# A nanobody against a Chloroflexota nucleotidyltransferase domain

The target was a nucleotidyltransferase domain-containing protein from Chloroflexota, modelled with this sequence: MTISEETLQSIVQRIVKEFKPQKIILFGSYARGEAKSSSDLDLVIIKDSNLPRTQRYAQVRRLFWGMGIPMDILVYTPQEFERYQSVPGSFTYTVTREGRVLYG

The starting nanobody was: EVQLVESGGGLVQAGGSLRLSCVASGITFGLLAAAWYRQPPGNERDWVATIVLSRTVYADSVKGRFTVSRDNAKNTLYLQMNSLEPEDTATYYCWDDEYEIWGQGTLVTVSS

This is the structural model for those sequences.
């Protein structure tokens, strides 16, 4: 089953409350309106952090532990997101063009 | 020390195929994005393909001909290039989003 708009807003509110990010962006199939029951919920979160990028997603994923929601979470600092945001073909350029801002 | 090393370039006839490899050392290609770019002779570096987790995105000029993939066991990013055209002649570079580093490049020459 796909994630409802109500569930998506609940996820967003939980991240905002517990993680206090600057921005949350939906991307991937949910953002394109092409999600299927097998689709992951793809989120890009902008938040200052001292952790390496690969470790930051665990802080957010932990909020939804055991809920059975297939989620892909990437956490950038504002500086990291902006650095290549204007470079065609970069990931953050792609997220900017195709993503939908959910918060911030 | 973090390093990316490309290999697999060479001379190939138009219509041929090559597979490029990018091996990471000092890091693991992680959950983040990695990409292939190319720099044709005398031109700027152009984006070719990006892999994010398990999803792929391609430049229009290579869509249907090129496939990017990753082998976690070998810490390697691949670019399979089919139906090569002379316009694909370039130095190909891999890029890692987490460490924001480039490889040294591997030259692909497609002869007509």
């Amino acid at each position: 089953m796909t994630i409802s708009e109500e569930t998506l807003q609940s996820i967003v509110q939980r991240i905002v409350k517990e993680f206090k990010p600057q921005k949350i962006i939906l991307f991937g199939s949910y953002a394109r309106g092409e999600a299927k029951s097998s689709s992951d919920l793809d989120l890009v979160i902008i938040k200052d952090s001292n952790l390496p990028r690969t470790q930051r997603y665990a802080q957010v994923r932990r909020l939804f532990w055991g809920m059975g929601i297939p989620m892909d979470i990437l956490v950038y600092t504002p500086q990291e997101f902006e650095r290549y945001q204007s470079v065609p073909g970069s990931f953050t350029y792609t997220v900017t063009r195709e993503g939908r801002v959910l918060y911030g | 020390e973090v390093q990316l090393v490309e290999s697999g370039g060479g001379l190939v006839q138009a219509g041929g195929s090559l597979r490029l490899s990018c091996v990471a050392s000092g890091i693991t290609f992680g959950l983040l994005a990695a990409a292939w770019y190319r720099q044709p002779p005398g031109n700027e570096r152009d984006w070719v393909a990006t892999i994010v987790l398990s999803r792929t995105v391609y430049a229009d000029s290579v869509k249907g001909r090129f496939t990017v993939s990753r082998d976690n066991a070998k810490n390697t990013l691949y670019l399979q290039m089919n139906s090569l055209e002379p316009e694909d002649t370039a130095t190909y570079y891999c890029w890692d989003d987490e460490y924001e580093i480039w490889g040294q490049g591997t030259l692909v020459t497609v002869s007509s």

The target's site combined hydrophobic side chains (F27, L74, F91) with an accessible loop backbone at G89 and charged residues such as D42, R53 and R83. All structures and outcomes here were computed, and none rests on a measured affinity. Numbering runs sequentially along each chain, without an antibody scheme.

Initially, binder A33 and V52 lay against target F91, binder W47 and T50 hydrogen-bonded to the target's G89 backbone, and the acidic CDR3 paired with target R53 and R83.

## Around target F91

Should F29S+V52I+R55T be adopted, the prediction ran, the target would be held more tightly. Binder I52 reached target F27 and T94 as well as F91, while T55 met target F27 and hydrogen-bonded to R32, where the arginine had found no lasting partner. The pose shifted, and binder S54 gained a hydrogen bond to target D42. Fuller packing and removal of a positive charge near target R32 may both have helped. This candidate became the current lead.

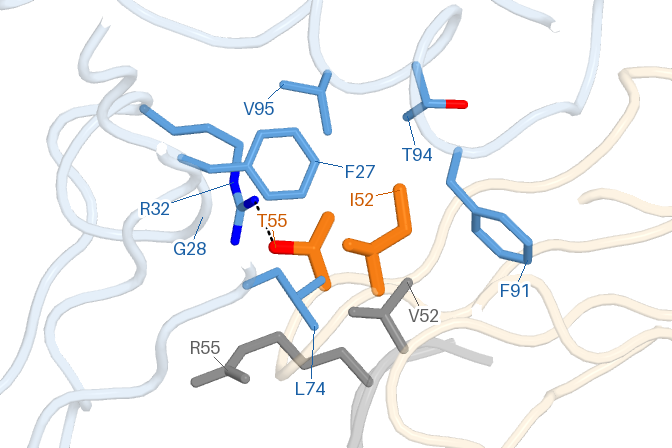
V52I and R55T near target F27, R32 and F91, with old side chains gray, new ones orange and target residues blue. These views use one predicted model apiece and draw its polar contacts as dashes; a bond that most other predictions lack is treated as absent in the text.

Against the target, T50N+W95F was predicted to outperform the current lead, and was carried forward. Binder N50 preserved the bond to the target's G89 backbone, and both new side chains still touched target F91. Additions appeared elsewhere, including binder S29 against target Y57 and binder E98 against target L74, suggesting a subtly better fit.

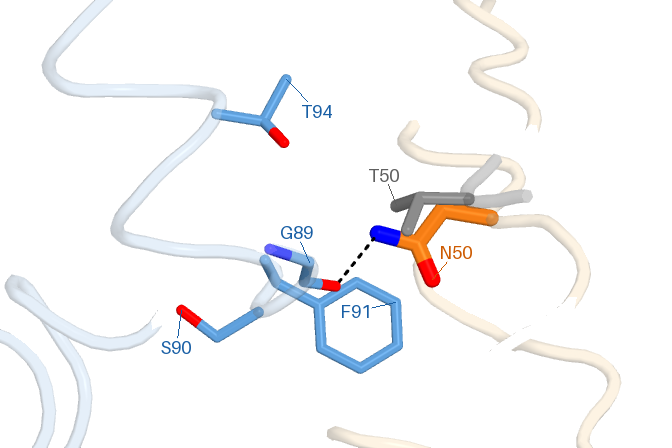
T50N beside target G89, F91 and T94.

A33I+S54N+E98H yielded a binder expected to grip less firmly than the current lead. Binder I33 added contact with target L74, but N54 lost the serine's bonding to target D42, and H98 gave up target T54 and L74. The pose also moved, so no single swap could be blamed.

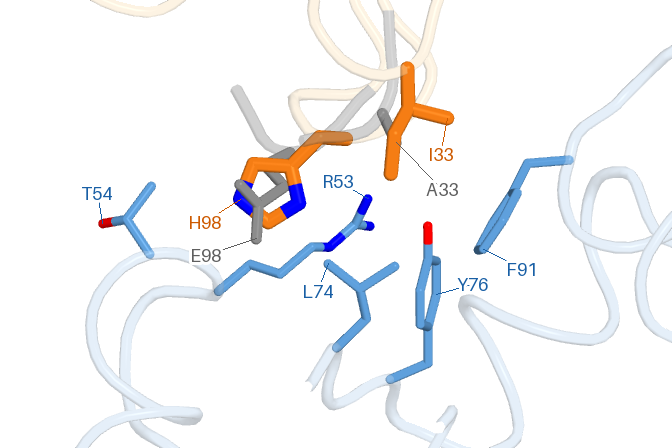
E98H and A33I with target R53, L74 and F91.

## CDR2 beside target R32 and D42

The modelled interface after T28S+T55Y was plausibly less stable. Binder Y55 lay across target F27, T94 and E98 but lacked the threonine's hydrogen bond to R32, while binder position 28 lost only glancing contacts. Broader packing apparently did not repay the polar loss.

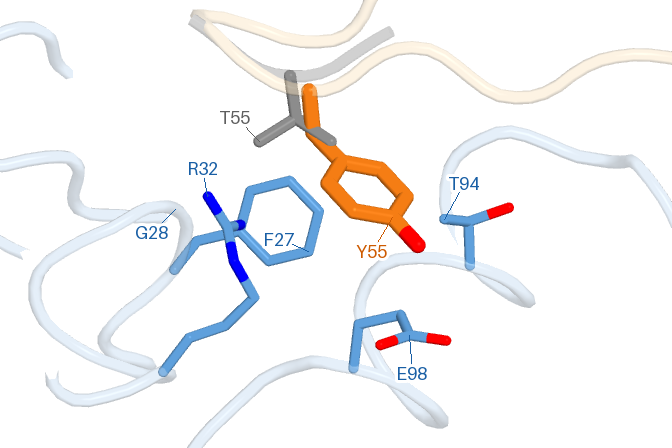
T55Y among target F27, R32, T94 and E98.

Placed in the current lead, S54G+T55Q seemed highly unfavorable to predicted binding. Glycine removed the hydroxyl that had engaged target D42, and glutamine stayed on target F27 without bonding to R32. Short hydroxyl side chains probably suited this turn, which glycine may also have loosened.

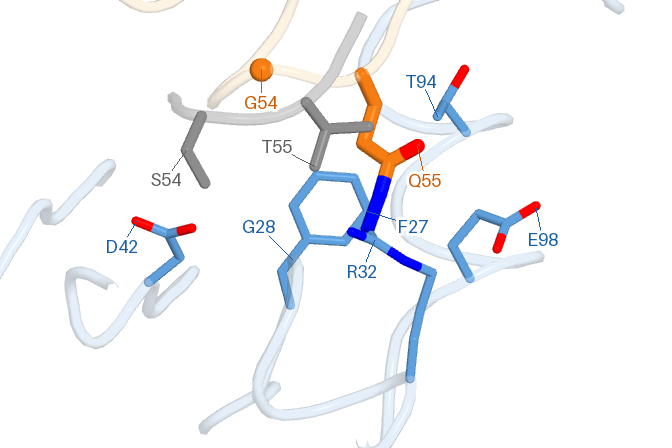
T55Q and S54G near target F27, R32 and D42.

## The central face and its rim

N50P+F95R severely compromised predicted affinity, leaving no reliable binding arrangement. Proline could not donate binder N50's hydrogen bond to target G89, and arginine put a charge where binder F95 had met target F91. Either could have been responsible.

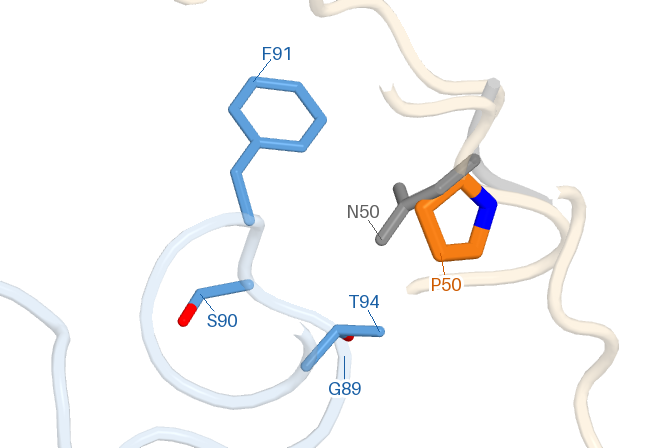
N50P beside target G89, S90 and F91.

Were A33Y+F95R adopted, the target would be held far more weakly, according to the prediction. No dependable pose emerged. Both original side chains had rested on target F91, so crowding by tyrosine or burial of arginine's charge were reasonable suspects.

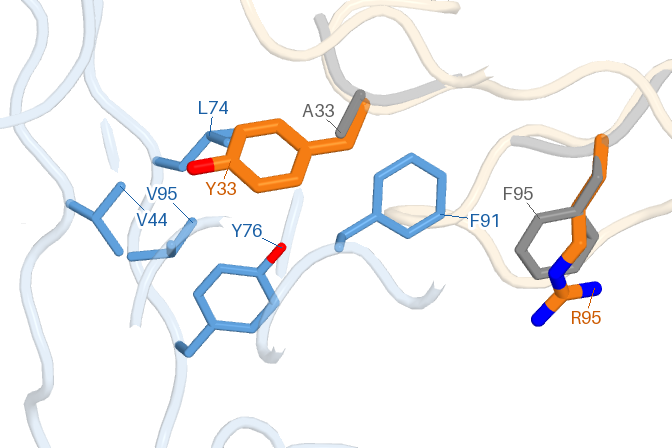
A33Y and F95R laid onto the earlier design's pose, with target L74, Y76 and F91.

The F95S+E100Q candidate was computed to perform worse than the current lead. Serine no longer reached target F91, and neutral glutamine merely grazed target R53, where glutamate had formed salt bridges with R53 and R83. Lost packing and lost charge pairing could each have contributed.

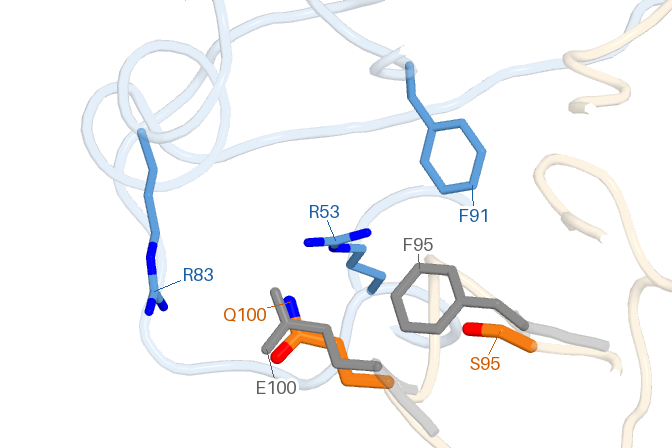
E100Q and F95S with target R53, R83 and F91.

S29F+I52M gave a binder predicted to grip far less firmly, and its placement was uncertain. Binder S29 had touched target Y57, and I52 had nestled among target F27, F91 and T94. Because the starting nanobody had docked with F29, I suspected the longer, more flexible methionine, though it was never tested alone.

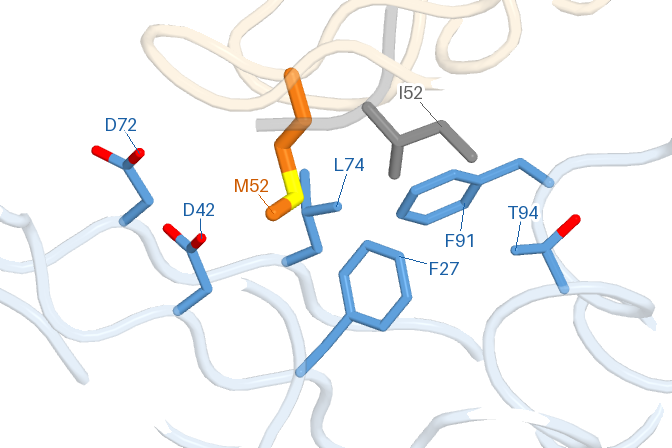
I52M among target F27, F91 and T94.

After N50T+L53Y, the computed interface was plausibly much less stable, with no convincing pose. Threonine at binder position 50 had previously bonded to target G89, making tyrosine the likelier problem. Its ring may have overfilled the space binder L53 occupied against target D42, D72 and L74.

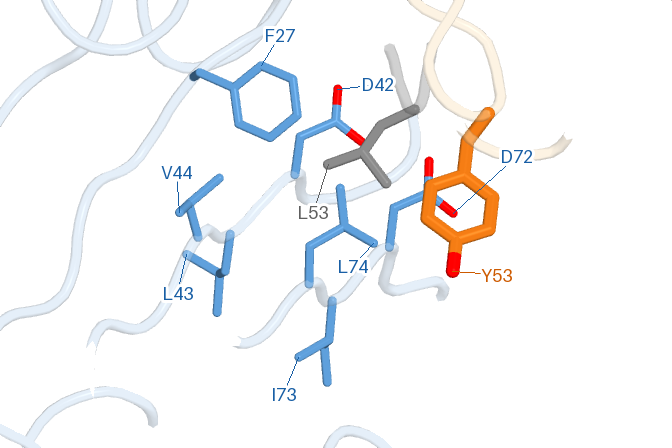
L53Y facing target D42, D72 and L74.

In the current lead, L32N+A35F appeared strongly unfavorable to modelled binding, and the complex could not be placed with confidence. Asparagine made the binder's hydrophobic partner for target L74 polar, while phenylalanine demanded room beside target F91 where a methyl group had sufficed. Both were plausible costs.

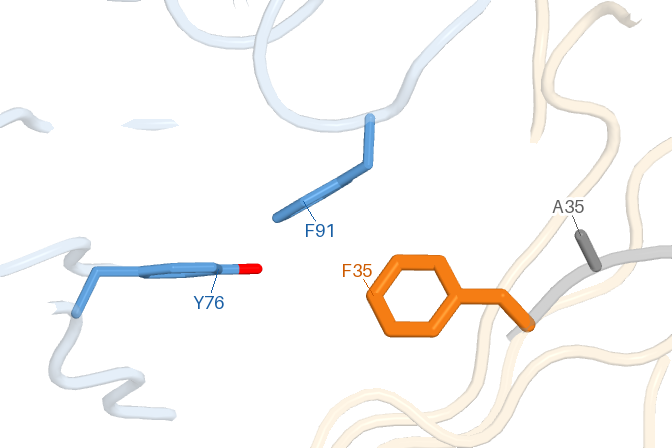
A35F near target Y76 and F91.

The N50I+I52F swaps sharply reduced expected affinity, again without a trustworthy pose. Isoleucine had no side-chain donor for the target's G89 backbone, and a rigid ring at binder position 52 may have been too large to sit between target F27 and F91.

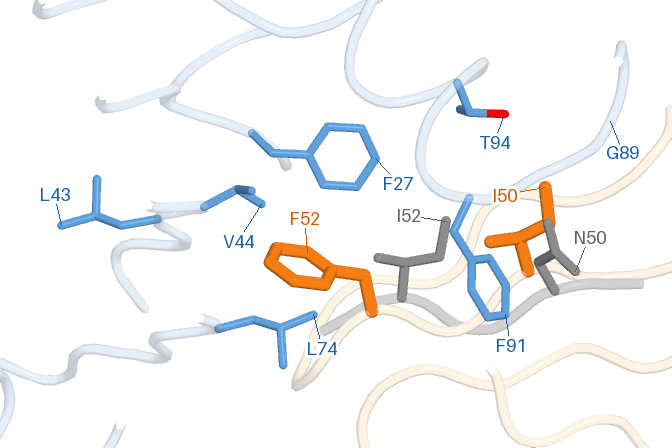
I52F and N50I with target F27, G89 and F91.

Should A35V+Y99T be adopted, the target was expected to be held far more weakly. Binder V35 still touched target F91, but binder F95 no longer did, and T99 only brushed target T54, on which the tyrosine had rested. Valine may have disturbed neighbouring packing, although these modest changes did not fully explain so large a drop.

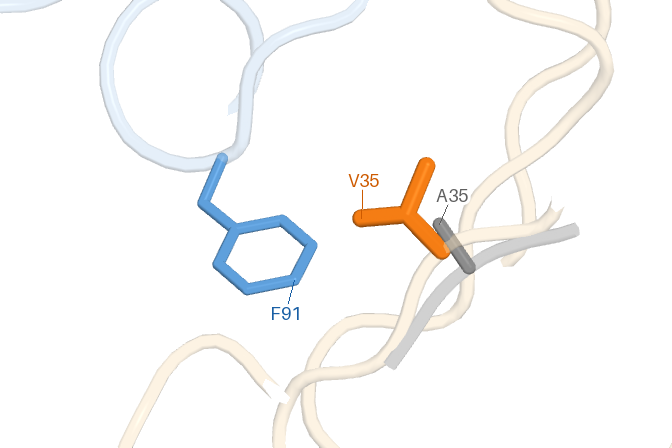
A35V beside target F91.

## The edge at target T94 and E98

Against the target, G30A+V57T performed better in the prediction and became the current lead. Binder T57 settled against target E98, which valine had only skimmed, while A30, like the glycine, made no persistent contact. Binder N50 gained a hydrogen bond to target T94, although it and binder A35 left target F91. A more polar edge may have helped, but the contacts gave no clear verdict.

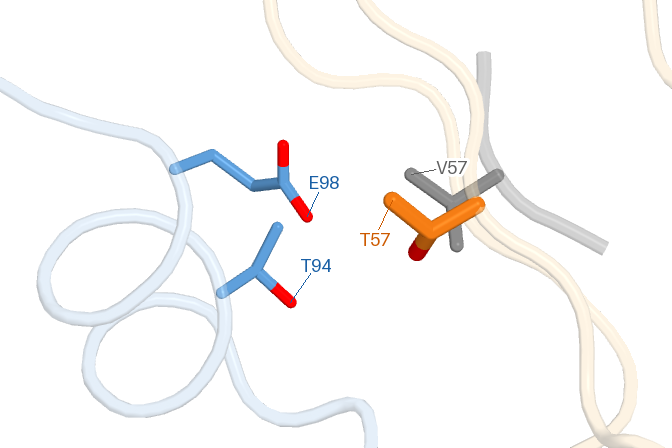
V57T next to target T94 and E98.

## CDR3 and the hydrophobic side of CDR2

Y99E+E100D yielded a binder predicted to grip far more firmly, and both swaps were kept. Binder E100 had bridged target R53 and R83; the shorter D100 retained R83 and hydrogen-bonded to target Y84. Binder E99 gave up the tyrosine's contact with target T54 and hardly reached R53.

Nearby, binder D97 exchanged its bonds to target R53 for one to the F91 backbone, binder F95 met target Y84, and framework Y37 bonded to the target's P88 backbone. Binder T57 lost its packing against target E98. The gain plausibly came from this wider rearrangement, which could not be assigned to either swap.

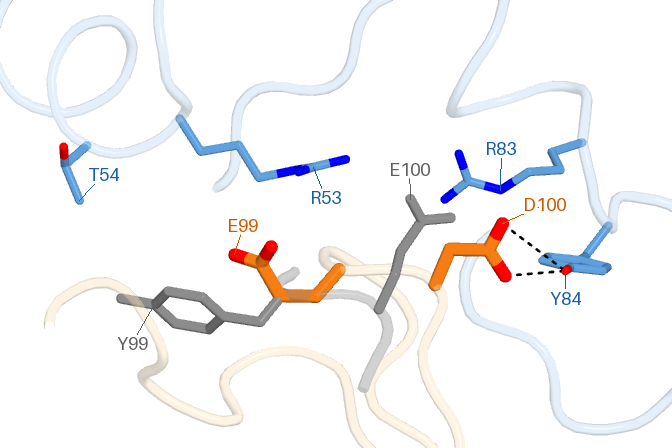
E100D and Y99E with target R53, R83 and Y84.

The predicted interface after I52V+E99F was plausibly far less stable, and no clear docking survived. Valine had earlier reached only target F91, so trimming binder I52 may have sacrificed target F27 and T94. Phenylalanine also removed a negative charge near target R53.

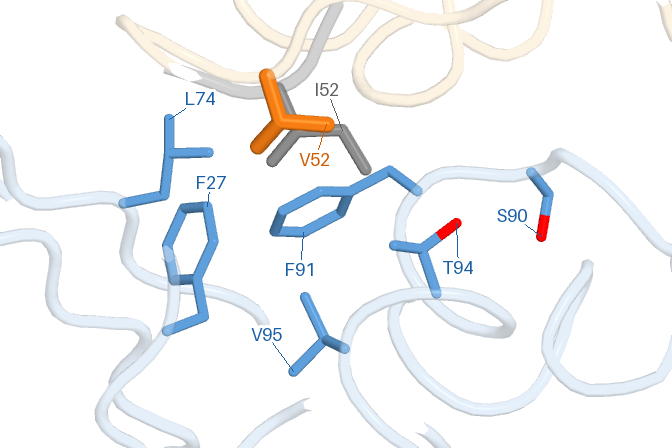
I52V among target F27, F91 and T94.

L53V+E99T, placed in the current lead, seemed very unfavorable to computed binding, with no credible pose. The shorter valine might have fallen short of target D42, D72 and L74. However, threonine at binder position 99 had also appeared in an earlier losing candidate, so the cause remained ambiguous.

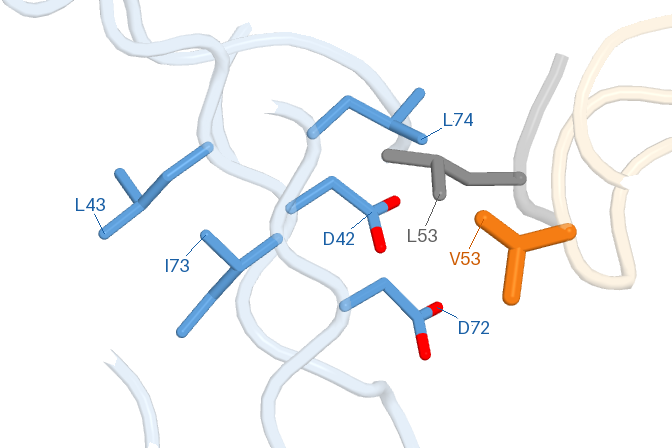
L53V facing target D42, D72 and L74.

## The whole interface

The best design combined F29S+G30A+T50N+V52I+R55T+V57T+W95F+Y99E+E100D. Its interface was confidently modelled, and it was predicted to bind far better than the start.

Its sequence was: EVQLVESGGGLVQAGGSLRLSCVASGITSALLAAAWYRQPPGNERDWVANIILSTTTYADSVKGRFTVSRDNAKNTLYLQMNSLEPEDTATYYCFDDEEDIWGQGTLVTVSS

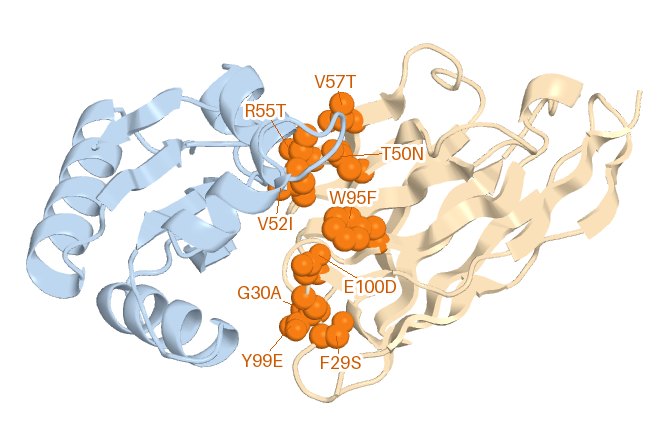
The final complex, with the target pale blue, the binder pale orange and side chains that differ from the start as orange spheres.

Since swaps always came in groups, the preferences at individual positions remained inferences. The predictions favored medium-sized aliphatic side chains over the target's hydrophobic surface: binder I52 against target F27 and F91, and binder L32 and L53 against target L74. Beside these, they favored small residues at binder positions 33 and 35 and an aromatic ring at 95.

Around that core, they favored compact polar groups: binder N50 for target G89 and T94, S54 for target D42, and T55 for target R32. In CDR3, acidic D97, E98 and D100 carried the contacts with target R53, Y76, R83 and Y84. The predictions argued against added bulk in the core, shortening binder I52 or L53, arginine or serine at binder position 95, and giving up the CDR2 hydroxyls or the negative charge facing target R83.